# Reading a minibinder's interface with an anti-sigma factor antagonist

The starting design is a 63-residue minibinder whose three helices lie against a largely helical face of its target, an anti-sigma factor antagonist. All structures and binding effects described here are computed, not measured.

Target sequence: MTVSGVGVLPFEVREHASGQEVEISGRIDVRSVPDVRLLLHEVIDTGTGDVLLNLADAEIGDATGLGVLVEAFNRARRAGRRLAVVDMTDRTERLLRASRLERALVHRPAGDSASGAPTAATVAPLTA

Starting binder: PSLEEMIDRVANSPGGLPASLDFFENFARKVLREMAENGKEAAERKVASYIPEYVEFLRAELQ

A model of the two together, with the target as the first chain:
Amino acid sequence: MTVSGVGVLPFEVREHASGQEVEISGRIDVRSVPDVRLLLHEVIDTGTGDVLLNLADAEIGDATGLGVLVEAFNRARRAGRRLAVVDMTDRTERLLRASRLERALVHRPAGDSASGAPTAATVAPLTA
Amino acid sequence: PSLEEMIDRVANSPGGLPASLDFFENFARKVLREMAENGKEAAERKVASYIPEYVEFLRAELQ
Repeated sequence: MTVSGVGVLPFEVREHASGQEVEISGRIDVRSVPDVRLLLHEVIDTGTGDVLLNLADAEIGDATGLGVLVEAFNRARRAGRRLAVVDMTDRTERLLRASRLERALVHRPAGDSASGAPTAATVAPLTA
Repeated sequence: PSLEEMIDRVANSPGGLPASLDFFENFARKVLREMAENGKEAAERKVASYIPEYVEFLRAELQ
């Protein structure tokens, strides 16, 4: 669903094998944060599994944008879920790293931190 | 300095993930409360003053 106007930005929620993927497009800042917060709370409060944020087409426009992501991360954790960003721009990655939030918020698939390329040969056994 | 420049300076300071989580979550809560009480323009002004609050956060972390 795509909407326009001040304080509203496009988003889409899709089912994912590990939970839900939430795609947010546009600028996450003081104008849109009320809507982003409401969306994220709804997804966190009604689903199960991971909440995966796709921010490839989003930008964090101010500190409030960072704050709403942290609030959602903490809310998900209290609900026994994990909220993580699975895609983002280079600017967003720099902001998360600089603000000391990368380890908490950025999704880390096997070998992700630098490449993200999956390899069956290098994956350690995950079973006990 | 811009938000990005200010955050870059924090990256070179001692501090931890818990402090960053608390700071940003509380800042968003303050901005959302301001918006609910005094409207969108007041909240935008509060965000525009973010750098002074971030400096206060850094000062507390460096003690």

The binder's second helix runs through the middle of the site, setting L21, F24, A28 and L32 against a surface that includes target V70, L66, G67 and P34. The first helix reaches target A98, S99 and R100. The third lies beside the target loop carrying V30 and R31.

Every edit is to the binder, and each mutant is built on the best design so far and compared with it.

## The polar rim and its neighbours

Binder E25 rests against target E71 and hydrogen-bonds to target N74, while binder E44 forms a salt bridge with target R31. What happens with E25→R + E44→L?

Predicted affinity falls sharply, and the mutant cannot be placed reliably on the target. Losing both polar links is a plausible cause, though we cannot divide the blame between the edits.

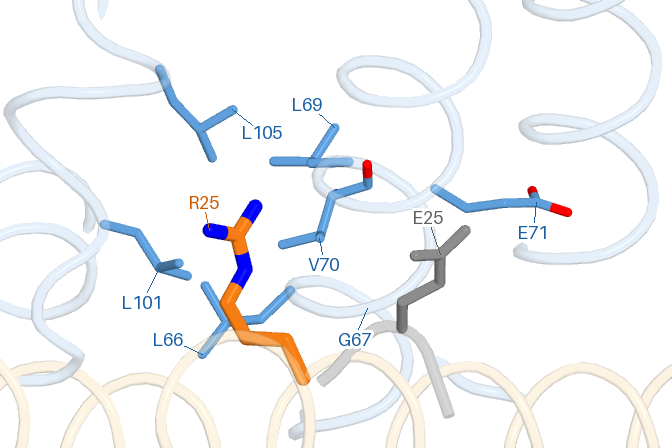
E25→R overlaid on the earlier pose near target V70 and E71, with the old side chain gray, the new one orange and target residues blue. The close-ups each come from a single predicted structure, whose polar contacts are dashed; the text counts only contacts that most of the models share.

Binder L32 touches target V33 and P34. What if we enlarge it and reverse the charge facing target R31, with L32→F + E44→R?

Predicted affinity is lower, and the pose is again uncertain. Arginine facing arginine would replace attraction with repulsion, but the phenylalanine may also fit poorly. We stay with the starting design.

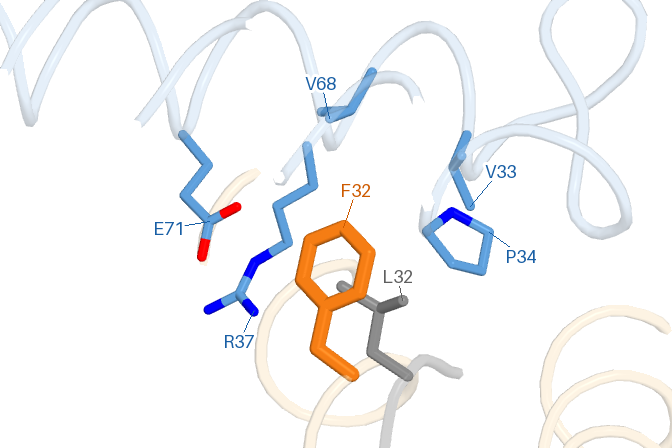
L32→F beside target V33, P34 and R37.

## The surface around target G67

Binder A28 contacts only target G67. How does A28→L fare?

Predicted affinity rises, making this the best design so far. The leucine keeps the glycine contact and also reaches target T64, V68 and E71. Glycine has no side chain and leaves a hollow on a helix surface, which leucine probably fills better than alanine does.

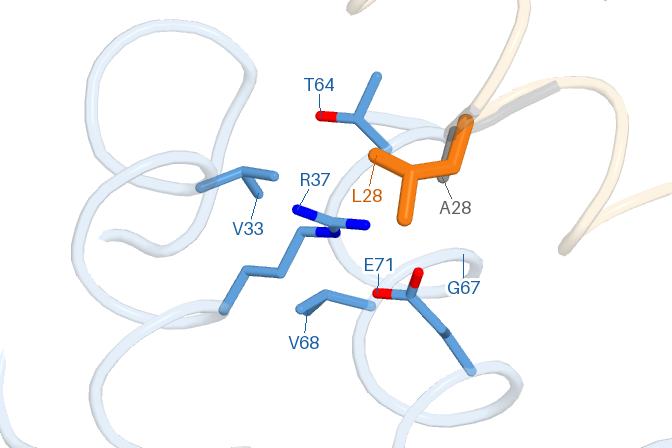
A28→L among target T64, G67, V68 and E71.

With binder L28 now spanning target T64, G67, V68 and E71, what should we expect from L28→S?

The edit is predicted to diminish binding greatly. Serine reaches only target G67, as alanine did, and brings a hydroxyl group that is costly to bury without a partner. This supports the idea that the hollow needs nonpolar bulk, and L28 stays.

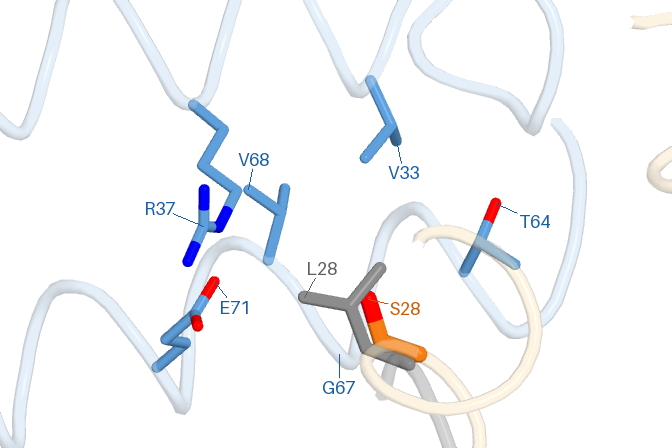
L28→S facing target G67, with T64, V68 and E71 nearby.

## The flanking loops and the patch between them

Binder A43 only grazes target V30. What does A43→W do?

Predicted affinity decreases steeply. The tryptophan does settle against target V30, but binder L28, V47 and Y50 lose their contacts with target T64, D62 and A63, respectively. The large ring may shift the binder, making one contact at the expense of others.

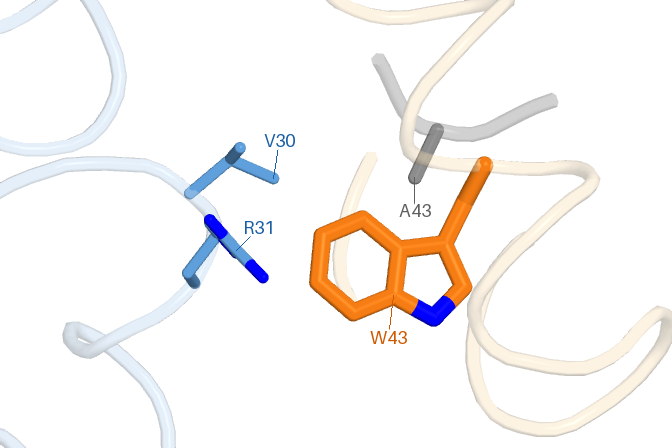
A43→W next to target V30 and R31.

Binder F24 lies against target L66, S99 and L101, and binder V47 against target V30 and D62. What if they trade side chains, as F24→V + V47→F?

Predicted affinity is far lower, with no dependable pose to inspect. Valine could leave a gap and is less comfortable in a helix, while phenylalanine could crowd the target loops. Neither edit is kept.

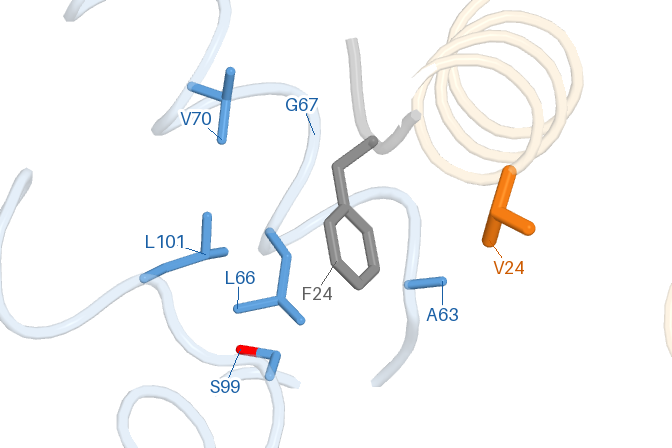
F24→V overlaid on the earlier pose, near target L66, S99 and L101.

Binder S20 now makes only glancing contact with target S99, R100 and L101, and binder K40 has no consistent partner. Where does S20→I + K40→L take us?

Predicted affinity increases greatly, and both edits are carried forward. I20 still only skims the target, whereas L40 lies against target V30 and R31. Leucine may help by adding nonpolar contact and removing a positive charge near the arginine. Contacts also shift around binder L17 and L21, however, and neither edit is tested alone.

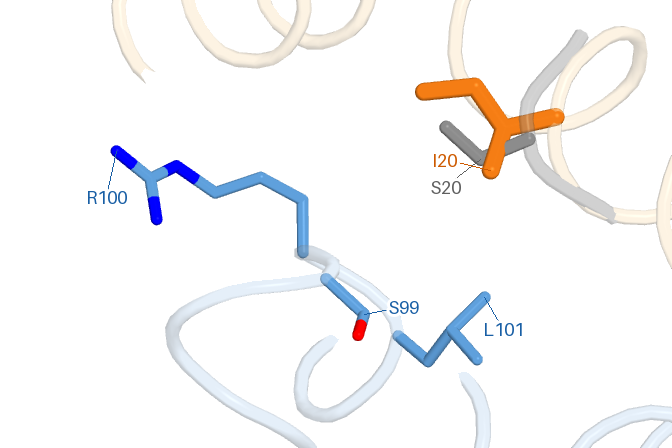
S20→I near target S99, R100 and L101.

Binder L21 now touches target V70 and A104, while binder A43 still brushes target V30. How about L21→I + A43→L?

Predicted affinity falls a long way, so the pair is dropped. I21 keeps target V70 but loses A104, and binder L43 presses against target V30. Isoleucine's different branching may matter, and the earlier tryptophan suggests that bulk at position 43 could also be responsible.

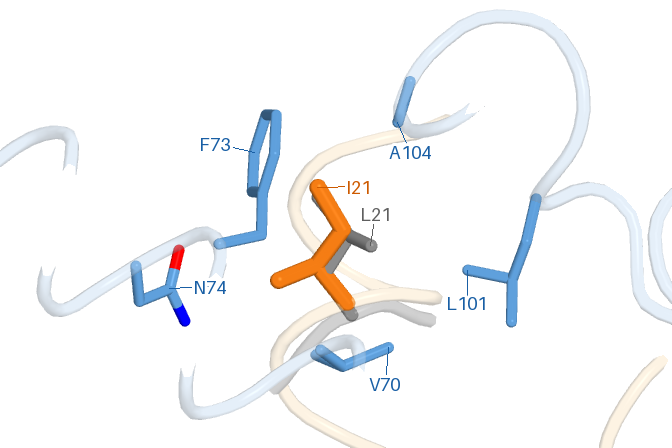
L21→I among target V70, L101 and A104.

At this stage binder E4 has no lasting target contact, and binder F24 sits among target L66, V70 and L101. What would you expect of E4→Q + F24→H?

The pair is predicted to boost binding and joins the best design so far. Q4 rests against target A98 and hydrogen-bonds to its backbone, while H24 retains only target L66. Binder N12 and L17 also gain contacts with target R100. Better anchoring around that loop may outweigh the reduced packing at position 24, though histidine's own contribution is unknown.

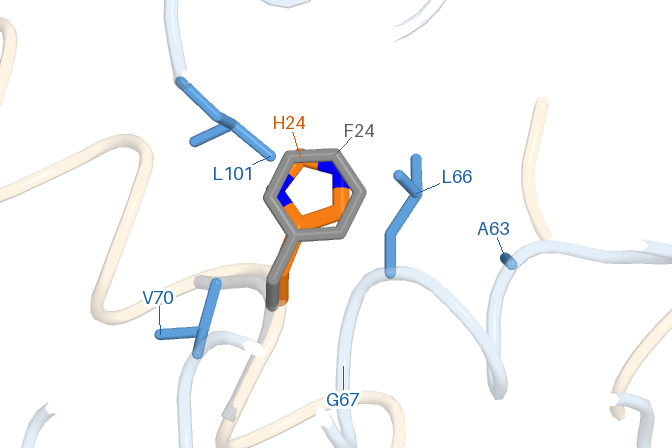
F24→H beside target L66, V70 and L101.

Binder L21 nestles among target V70, L101 and A104, and binder M35 touches target V30. What comes of L21→W + M35→I?

Predicted affinity is much lower, and no trustworthy pose emerges. Tryptophan may be too large for the leucine's place, or isoleucine may lack methionine's flexible reach. Both original residues remain.

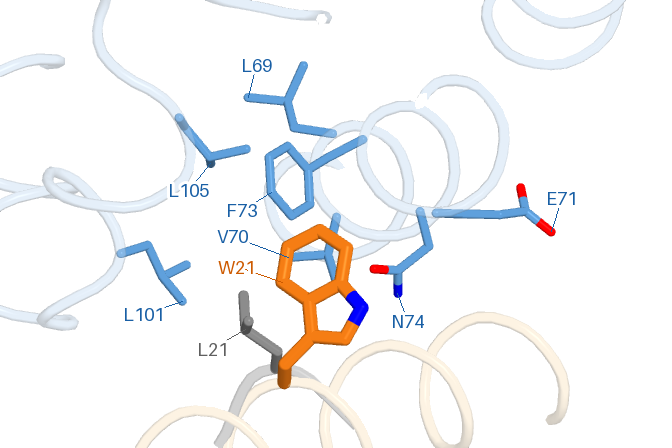
L21→W overlaid on the earlier pose, near target V70, F73 and L101.

Binder A43 still makes only faint contact with target V30, but now has L40 a helical turn away. How does A43→W behave in this setting?

Once more, predicted affinity decreases sharply. This time the tryptophan finds no stable partner, binder Q4 and L17 lose their packing against target A98 and R100, and binder H24 changes partners. The same single edit is costly in two backgrounds, which suggests that bulk here disturbs how the whole binder sits.

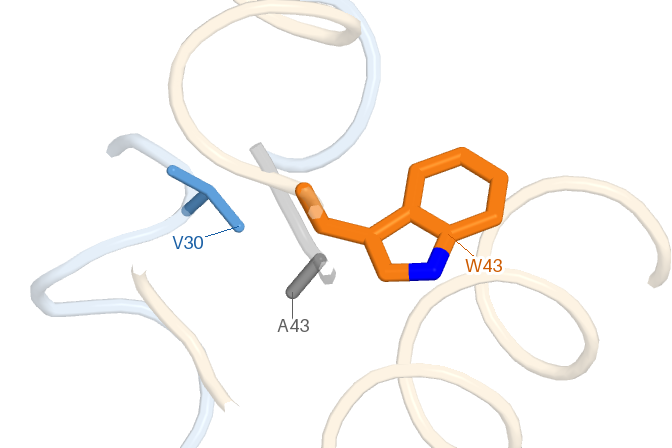
A43→W alongside target V30.

## The target's arginines and the central helix

Binder N12 hydrogen-bonds to target R100, while binder P18 has no regular contact. What follows from adding two acids, N12→D + P18→E?

Predicted affinity is essentially unchanged, and the edits are not kept. D12 forms a salt bridge with target R100 and E18 with target R77, while binder L17 loses its contact with R100. Exposed salt bridges often add little, since water already accommodates the charges well, and that may be the case here.

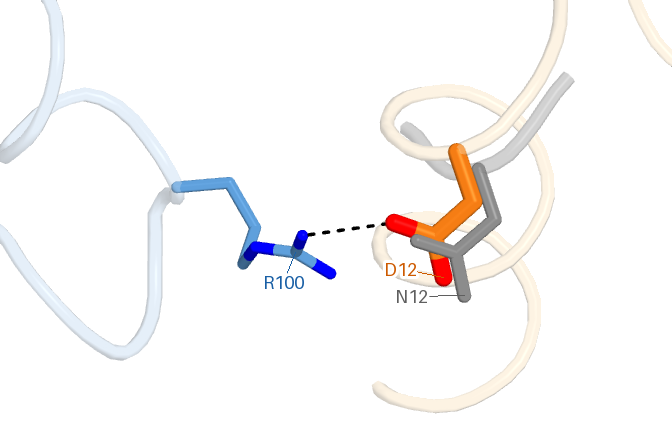
N12→D facing target R100.

Now take N12→D + V47→A, which alters the same partner of target R100 and shortens the valine lying against target V30 and D62. Which way does it go?

Predicted affinity stays about level, so the best design so far stands. The salt bridge appears again, and A47 makes only light contact with target V30, D62 and T64. Either the valine contributes little, or the two edits offset each other.

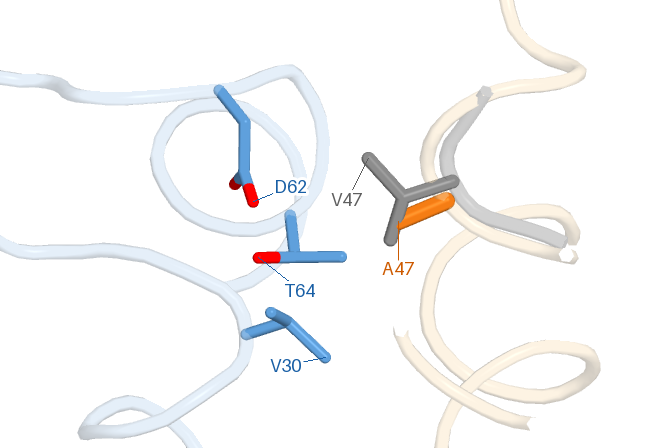
V47→A near target V30, D62 and T64.

Binder L28 still covers target T64, G67, V68 and E71. What about an aromatic ring there, L28→F?

Predicted affinity holds roughly steady, and leucine is retained. Phenylalanine keeps those partners and adds target V33 and R37, so the contacts alone do not explain the result. Perhaps leucine already captures most of the benefit of filling the hollow.

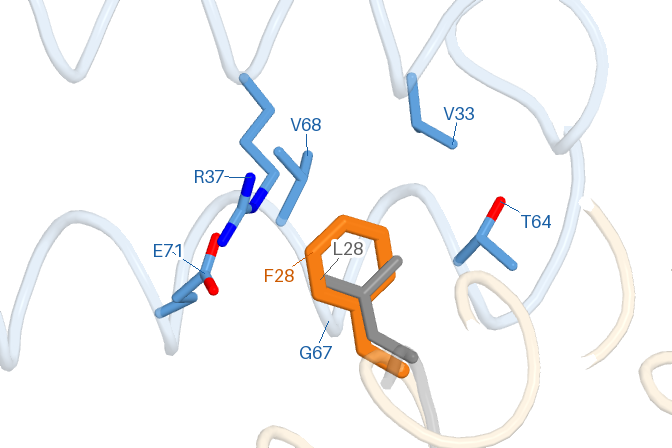
L28→F among target V33, R37, T64, G67, V68 and E71.

Binder L17 leans on target R100, and binder E44 keeps its salt bridge with target R31. What is the effect of L17→F + E44→Y?

There is no appreciable change in predicted affinity, and neither edit is adopted. F17 contacts target R103 and A104 instead, while Y44 lies against target V30 and R31 and hydrogen-bonds to the latter. Those contacts may stand in for the salt bridge. The leucine and arginine side chains tried at position 44 could not accept such a hydrogen bond.

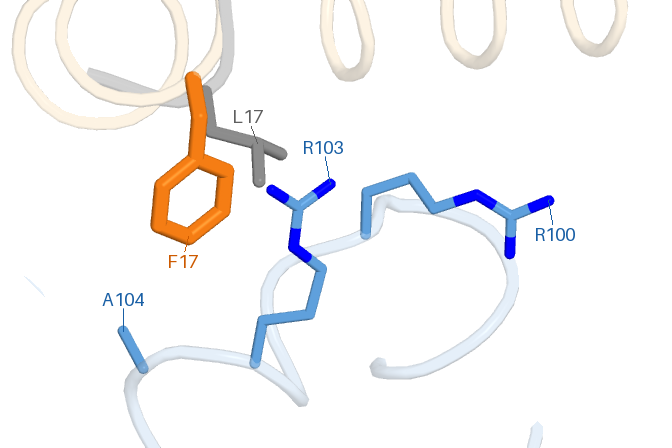
L17→F near target R100, R103 and A104.

Binder H24 touches target L66, and binder L32 now lies against target R37. What if they swap, as H24→L + L32→H?

Predicted affinity falls. L24 contacts target V70 and L101, and H32 stays against target R37 and adds a hydrogen bond to it. Meanwhile binder L17 loses target R100 and binder L21 loses target A104, so looser packing at that end may outweigh the new bond.

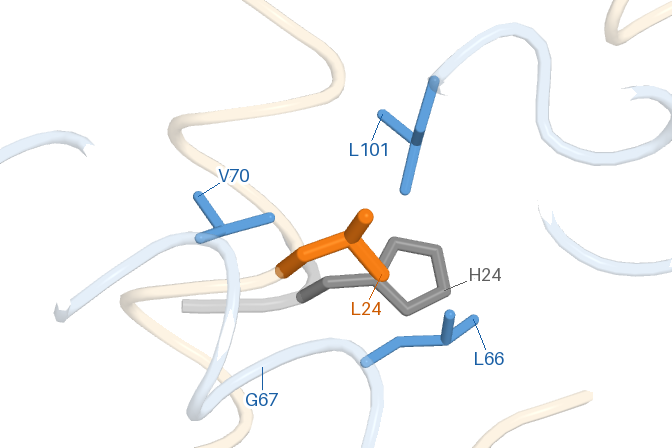
H24→L among target L66, V70 and L101.

## The whole interface

The best design overall carries E4→Q + S20→I + F24→H + A28→L + K40→L. Its predicted affinity is far higher than that of the start, and its interface is modelled with confidence.

Final binder: PSLQEMIDRVANSPGGLPAILDFHENFLRKVLREMAENGLEAAERKVASYIPEYVEFLRAELQ

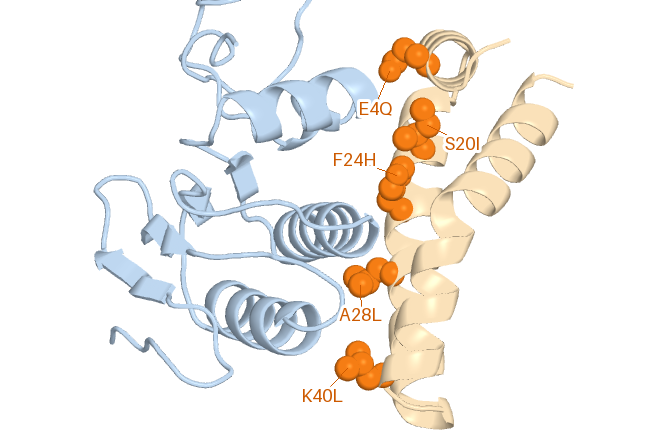
The final complex, with the target pale blue, the binder pale orange and side chains that differ from the start shown as orange spheres.

So what does this target want from a binder? Most clearly, the predictions favor a substantial nonpolar side chain at binder position 28, over target G67. Leucine and phenylalanine do about equally well, while alanine and serine fall short. Along the same helix, the favored design keeps L21 against target V70, L101 and A104, although its replacements were tested only in pairs.

Beside target V30 and R31, the predictions favor leucine at binder position 40, a small residue at 43, and a hydrogen-bond acceptor such as glutamate or tyrosine at 44. At the other flank, they favor binder Q4 reaching the backbone of target A98, with a polar partner for target R100 at binder position 12. L40 shares its credit with I20, and Q4 with H24.

The predictions argue against bulk at binder position 43, a small residue at 28 and, less certainly, positive charge facing target R31. Extra surface salt bridges bring no evident gain. What they favor is filling the central hollow while leaving both flanks seated.